# Mutating a minibinder against a bacterial monooxygenase

Target, a bacterial monooxygenase: MTRRVRVLVWHADLGAPEELLETYHQVSRKMAGTAGLLGNELLRSTTEPGTYVLISEWESLAAFRAWDVSDGHLVTVPLRRFRDPRRPGRPFDICEVDAAY

Starting minibinder: SKELKKLLRYLQSALREIATSEFWMRKLRKKGAKKGKYAAYYAAYKRDYRYYRRFARRTRREIRRVLR

Predicted complex (target, then binder):
């Protein structure tokens, strides 16, 4: 059984939350139709002001890794300026869905 | 050793980000990263490369201080 993957990437709005949101939309529209991508969401932290998590979901780890080294990956570059500078020790995480209800 | 485990995790993460930045900088250089749309992409990874190189240096210093 192939497990779905969720990739979490922490972002900070850097005082410009509308710019972060606009950039997220532009990137997500270009990501539409990516092989193996099931969708993504931008989450705003309710406990850490200015902190956001971009969660993407993939059919498998293999699908994510294939995209991650492909030129399609470059679509996401405009979001890199918003990667959270306060999380240098864990800027992202790649998780398999181990259980769900 | 709790502090040391955190610092080792930080170093490992920084080295991974450095490797990712080097991979894309090399690939983008082959595409002609000095001009056009690829120049902006290259600059973004070069910024990350420089940031994580500095972070790794700081983290190594802190590890040495803890191990003293």
């Amino acid at each position: 059984m192939t497990r779905r993957v969720r990739v979490l990437v922490w972002h900070a709005d850097l005082g410009a939350p509308e710019e972060l949101l606009e950039t997220y939309h532009q990137v997500s529209r270009k990501m539409a139709g990516t092989a193996g991508l099931l969708g993504n969401e931008l989450l705003r932290s309710t406990t850490e002001p200015g902190t956001y998590v971009l969660i993407s979901e993939w059919e498998s780890l293999a699908a994510f890794r294939a995209w991650d080294v492909s030129d399609g990956h470059l679509v996401t570059v405009p979001l890199r300026r918003f990667r959270d500078p306060r999380r240098p020790g864990r800027p992202f995480d790649i998780c398999e869905v181990d259980a769900a209800y | 050793s709790k502090e040391l485990k955190k610092l080792l995790r930080y170093l490992q993460s920084a080295l991974r980000e450095i490797a990712t930045s080097e991979f894309w900088m090399r690939k983008l250089r082959k595409k002609g990263a000095k001009k056009g749309k690829y120049a902006a992409y290259y600059a973004a990874y070069k910024r990350d490369y420089r940031y994580y190189r500095r972070f790794a240096r700081r983290t190594r210093r802190e590890i040495r201080r803890v191990l003293r």

All structures and binding effects here were calculated, not measured.

## Round 1

Arg16→Lys and Trp24→Lys, both in the binder's first helix, together ranked far worse than the starting design. No reliable complex was predicted. Arg16 had rested against target Phe92, while Trp24 had covered target Val69, Ser70, Asp71, His73 and Leu74. Losing that broad ring seemed the likelier cause, though the pair did not isolate it.

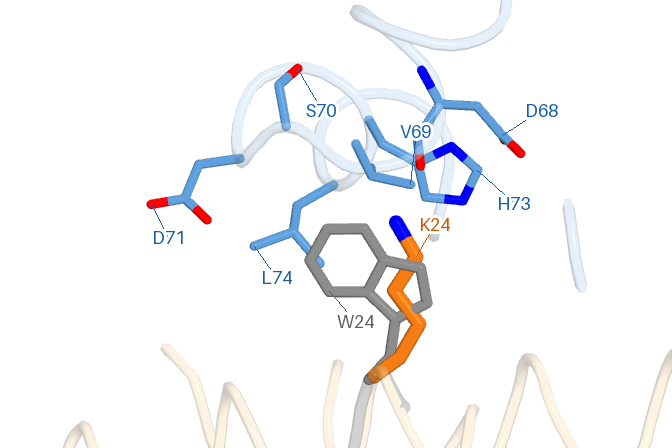
Trp24→Lys overlaid on the earlier pose near target Val69, His73 and Leu74, with the old side chain gray, the new orange and target residues blue. Each close-up shows one of several predicted models, with close polar atoms joined by dashes; the description keeps to bonds found in a majority of the models.

## Round 2

Tyr45→Arg, in the second helix, was strongly disfavored by the calculation. The tyrosine had hydrogen-bonded to target His73 and lain against Val77 and Arg80. Arginine left the binding mode uncertain, perhaps because it removed the ring and put positive charge beside target Arg80.

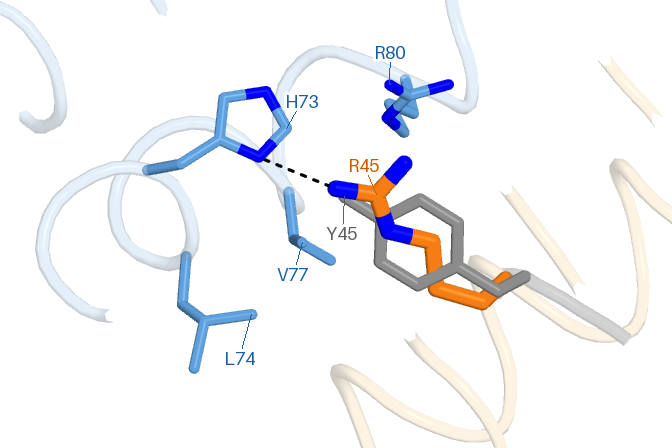
Tyr45→Arg with target His73, Val77 and Arg80.

## Round 3

Lys31→Leu, Arg47→Glu and Asp48→Glu gave a much poorer predicted binder, with no dependable placement. Lys31 had formed a salt bridge with target Asp71, and Asp48 with target Arg80; Arg47 had only grazed the target. Leucine cannot pair with an acid, and the longer Glu48 may have fitted poorly, but the effects were inseparable.

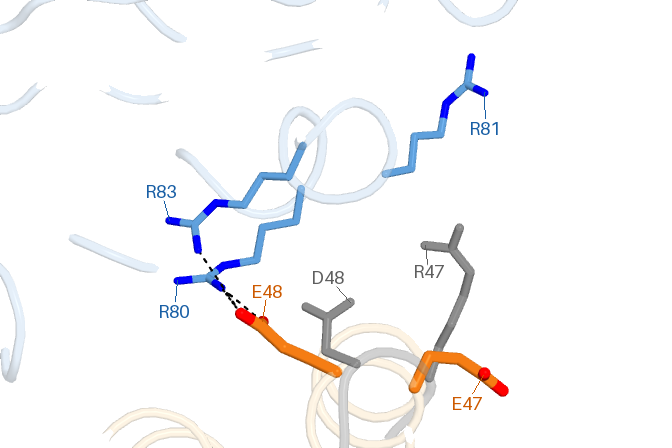
Asp48→Glu and Arg47→Glu with target Arg80, Arg81 and Arg83.

## Round 4

Trp24→Asp with Ala44→Lys scored far below the starting design. The complex could not be modelled with confidence. Aspartate probably suited the tryptophan's site badly, being small and charged like nearby target Asp71. Lysine also added bulk where Ala44 had just brushed target Val77.

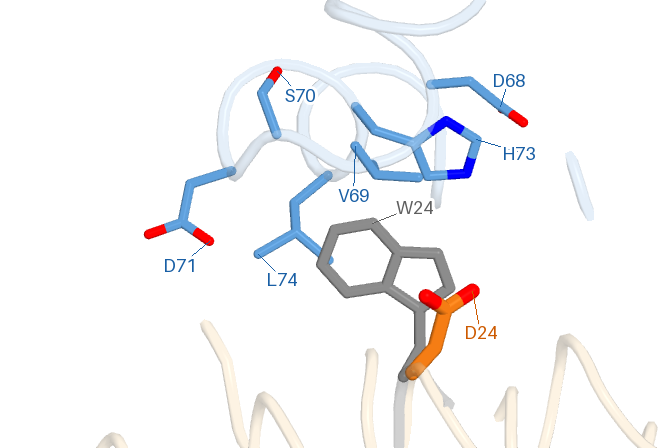
Trp24→Asp overlaid on the earlier pose near target Val69, Asp71 and Leu74.

## Round 5

Trp24→Tyr alone ranked far worse. Even with an aromatic side chain retained, no convincing pose emerged. This suggested that the patch from target Val69 to Leu74 needed the size and shape of tryptophan's fused rings.

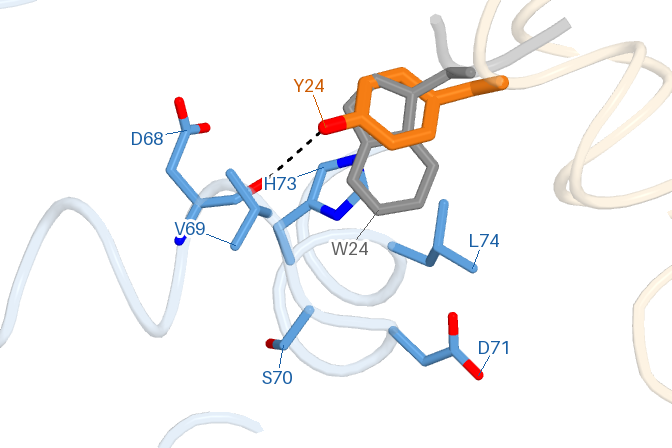
Trp24→Tyr with target Val69, His73 and Leu74.

## Round 6

The calculation heavily disfavored Leu28→Ala with Tyr41→Leu. Reaching from different helices, both original residues had contacted target Leu74, and Tyr41 had also met Val77. Shrinking both probably left this hydrophobic patch poorly covered, and the predicted docking became unreliable.

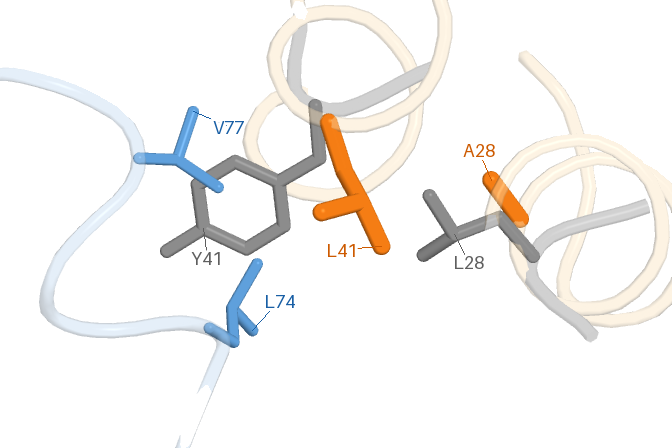
Tyr41→Leu and Leu28→Ala with target Leu74 and Val77.

## Round 7

Tyr10→Asp and Ser13→Thr, in the first helix, scored above the starting design, and this variant became the current lead. Asp10 kept little of the tyrosine's contact with target Gly89. Thr13 retained serine's hydrogen bond to the Gly89 backbone, dropped the one to Pro88 and gained contact with Pro91, plausibly through its extra methyl group. Binder Tyr52 now hydrogen-bonded to the target Pro88 backbone, while binder Glu17 lost its salt bridge to target Arg83. Neither mutation could be credited alone.

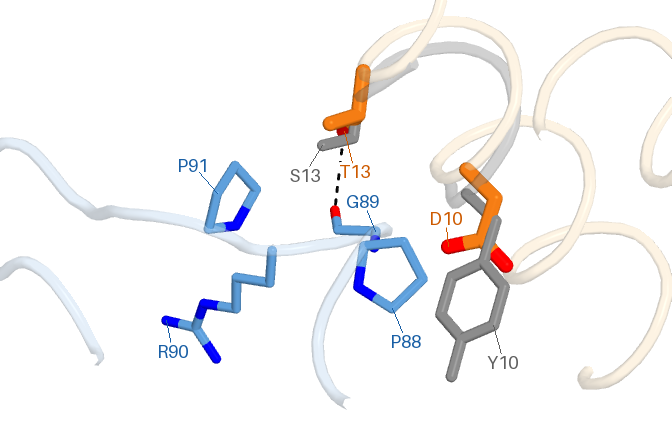
Ser13→Thr and Tyr10→Asp with target Pro88, Gly89 and Pro91.

## Round 8

Tyr51→Trp, in the second helix, ranked level with the current lead and was not kept. Tryptophan still leaned on target Pro88 but lacked tyrosine's hydrogen bond to the Pro85 backbone. That bond apparently mattered little, or the larger ring compensated.

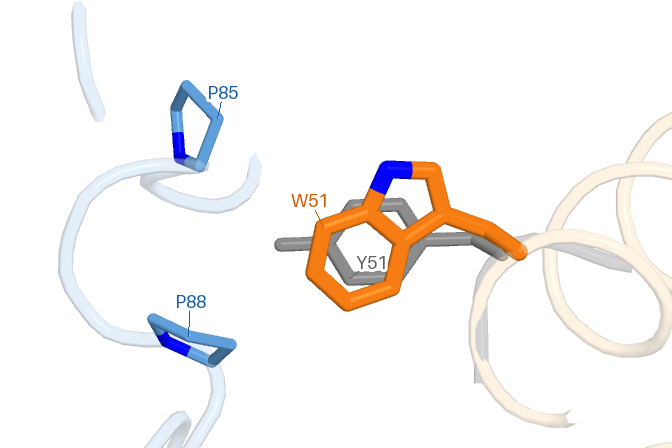
Tyr51→Trp with target Pro85 and Pro88.

## Round 9

Tyr49→Lys, also in the second helix, was favored by the calculation and joined the current lead. Neither side chain touched the target consistently, so contacts did not explain the gain. Lysine may simply have suited an exposed helical position.

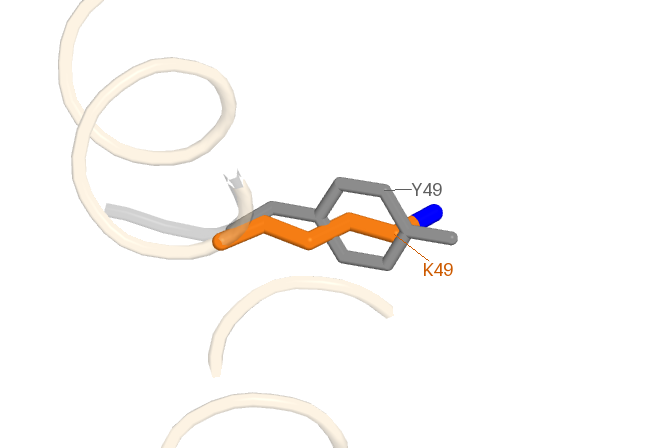
Tyr49→Lys, with no target residue close enough to draw.

## Round 10

Thr13→Ile made a poorer predicted binder than the current lead. Isoleucine preserved the contacts with target Gly89 and Pro91, and binder Tyr51 gained packing against target Pro85. Without a hydroxyl, however, the hydrogen bond to the Gly89 backbone disappeared, which likely accounted for the drop.

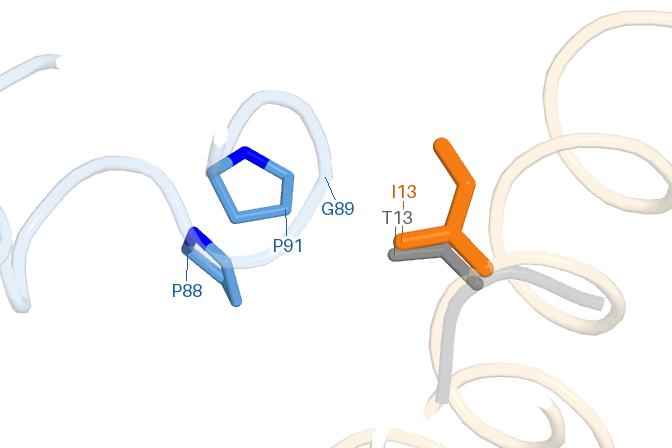
Thr13→Ile with target Pro88, Gly89 and Pro91.

## Round 11

Asp10→Ser with Thr13→Gln ranked far worse. Position 10 remained only marginally in contact with target Gly89. Gln13 still met target Pro91 but lost both the packing and the hydrogen bond at Gly89, perhaps being too long for that spot. A restored salt bridge from binder Glu17 to target Arg83, and contact between binder Phe23 and target Val69, did not compensate.

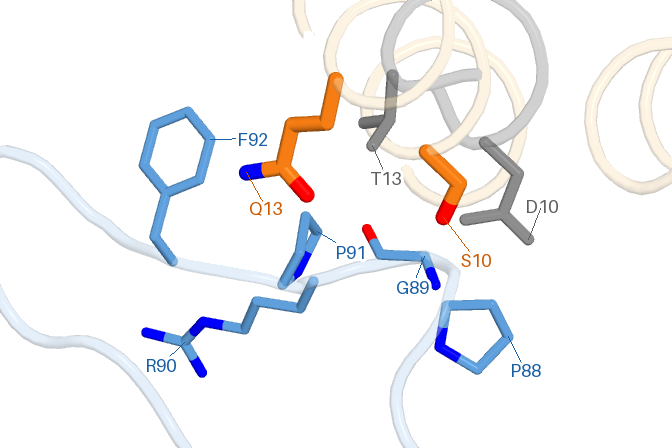
Thr13→Gln and Asp10→Ser with target Gly89 and Pro91.

## Round 12

Arg47→Tyr and Asp48→Ile scored well below the current lead. In that design, Arg47 hydrogen-bonded to the backbone of target Arg80, and Asp48 paired with its charged side chain. Tyr47 made no lasting contact and Ile48 only skimmed Arg80, suggesting that this arginine needed polar partners.

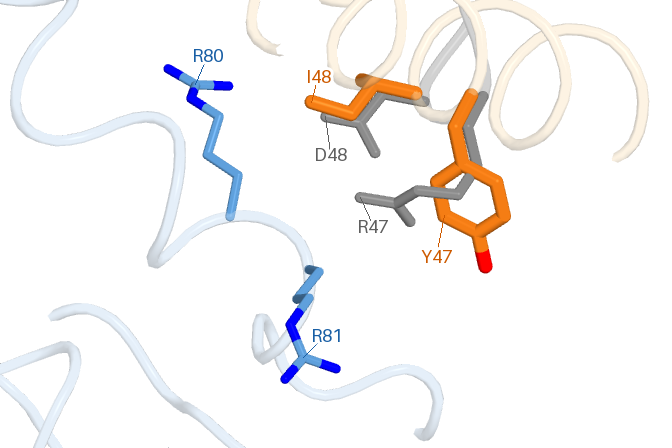
Asp48→Ile and Arg47→Tyr with target Arg80 and Arg81.

## Round 13

Lys27→Ser, in the first helix, was sharply disfavored. Lysine had formed a salt bridge with target Asp71, which short, neutral serine could not replace. No trustworthy complex remained, implying that this charge pair helped anchor the helix.

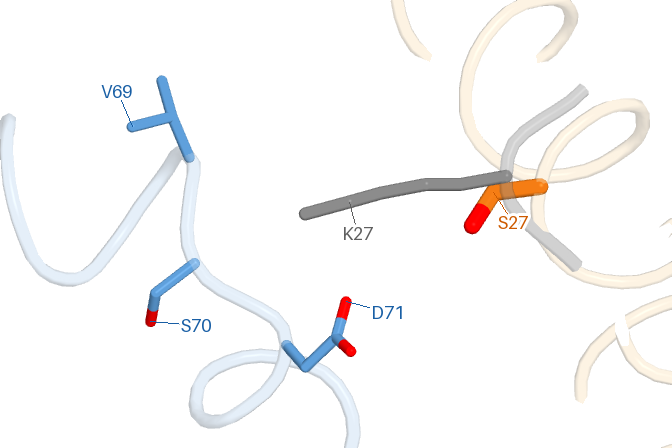
Lys27→Ser with target Val69, Ser70 and Asp71.

## Round 14

Leu28→Met, Tyr45→Gly and Tyr51→Phe produced a far poorer predicted binder. Its position on the target was unresolved. Leu28 had contacted target Leu74, and Tyr51 target Pro85 and Pro88. Given round 2, Gly45 was the main suspect: it removed the side chain serving target His73, Val77 and Arg80, and glycine tends to destabilize helices.

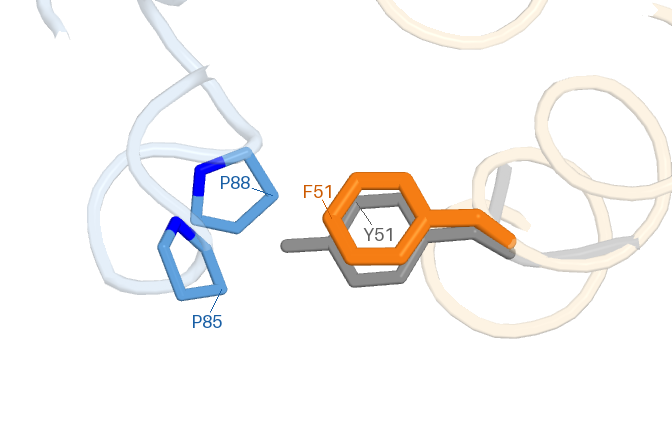
Tyr51→Phe overlaid on the earlier pose near target Pro85 and Pro88.

## Round 15

Asp10→Pro with Tyr51→His ranked worse than the current lead. Pro10 settled against target Gly89, and His51 kept contact with Pro88 but made no hydrogen bond to Pro85. Binder Tyr52 gained contact with target Pro91 while losing its bond to the Pro88 backbone. That loss, or proline straining the first helix, could have explained the decline.

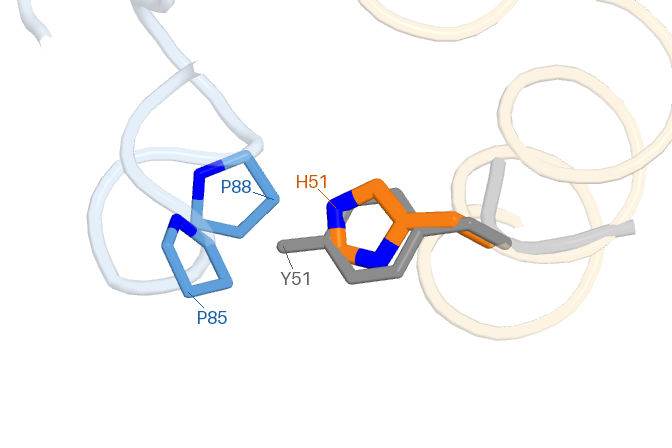
Tyr51→His with target Pro85 and Pro88.

## Round 16

Arg16→Lys, Ala44→Thr and Tyr51→Ala together scored above the current lead and were carried forward. Position 16 had no stable target contact before or after, and Ala51 gave up the tyrosine's contacts with target Pro85 and Pro88. Thr44 nestled against target Val77 and Arg80, where alanine had scarcely reached Val77. Filling that space was a plausible, though not isolated, source of the gain.

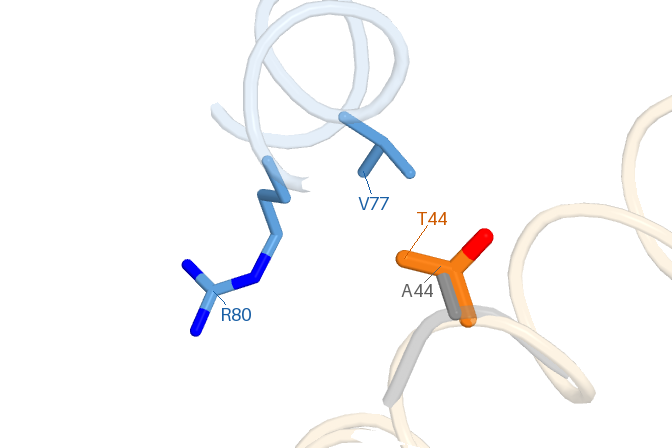
Ala44→Thr with target Val77 and Arg80.

## What the predictions favor for this target

The best design came from round 16 and ranked far better than the start, with a confidently predicted interface. It carried Tyr10→Asp, Ser13→Thr, Arg16→Lys, Ala44→Thr, Tyr49→Lys and Tyr51→Ala.

Final sequence: SKELKKLLRDLQTALKEIATSEFWMRKLRKKGAKKGKYAAYYATYKRDKRAYRRFARRTRREIRRVLR

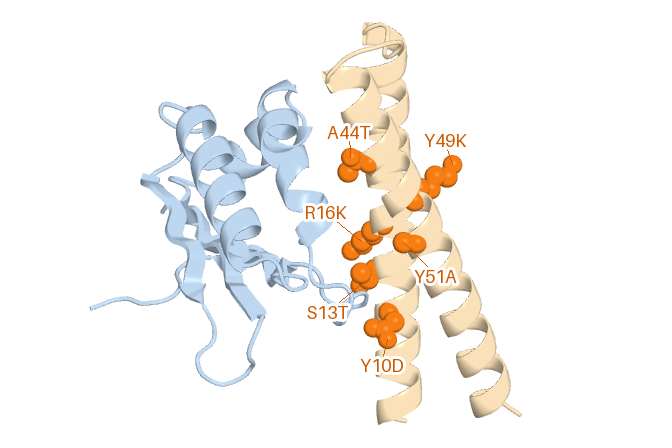
The final complex, with the target pale blue, the binder pale orange and side chains that differ from the start as orange spheres.

The predictions favored generous hydrophobic cover over the target's helical surface around Val69, Leu74 and Val77. Binder Trp24 and Tyr45 had the clearest support, since single replacements of either ranked far worse. Leu28, Tyr41 and the compact Thr44 completed that cover, though each was changed only alongside other positions.

Complementary charges flanked this core, with binder Lys27 and Lys31 facing target Asp71 and binder Asp48 facing target Arg80. Only Lys27 was tested alone.

At the target loop from Pro88 to Pro91, the calculation favored a small hydroxyl-bearing residue at binder position 13, bonded to the Gly89 backbone, with the rings of binder Tyr52 and Phe55 against Pro88. Binder position 51 did not need a ring, and lysine was preferred to tyrosine at 49.

The predictions argue against shrinking the core side chains, breaking the flanking charge pairs, placing a long or purely hydrophobic residue at binder position 13, and probably putting proline or glycine within the binder's helices.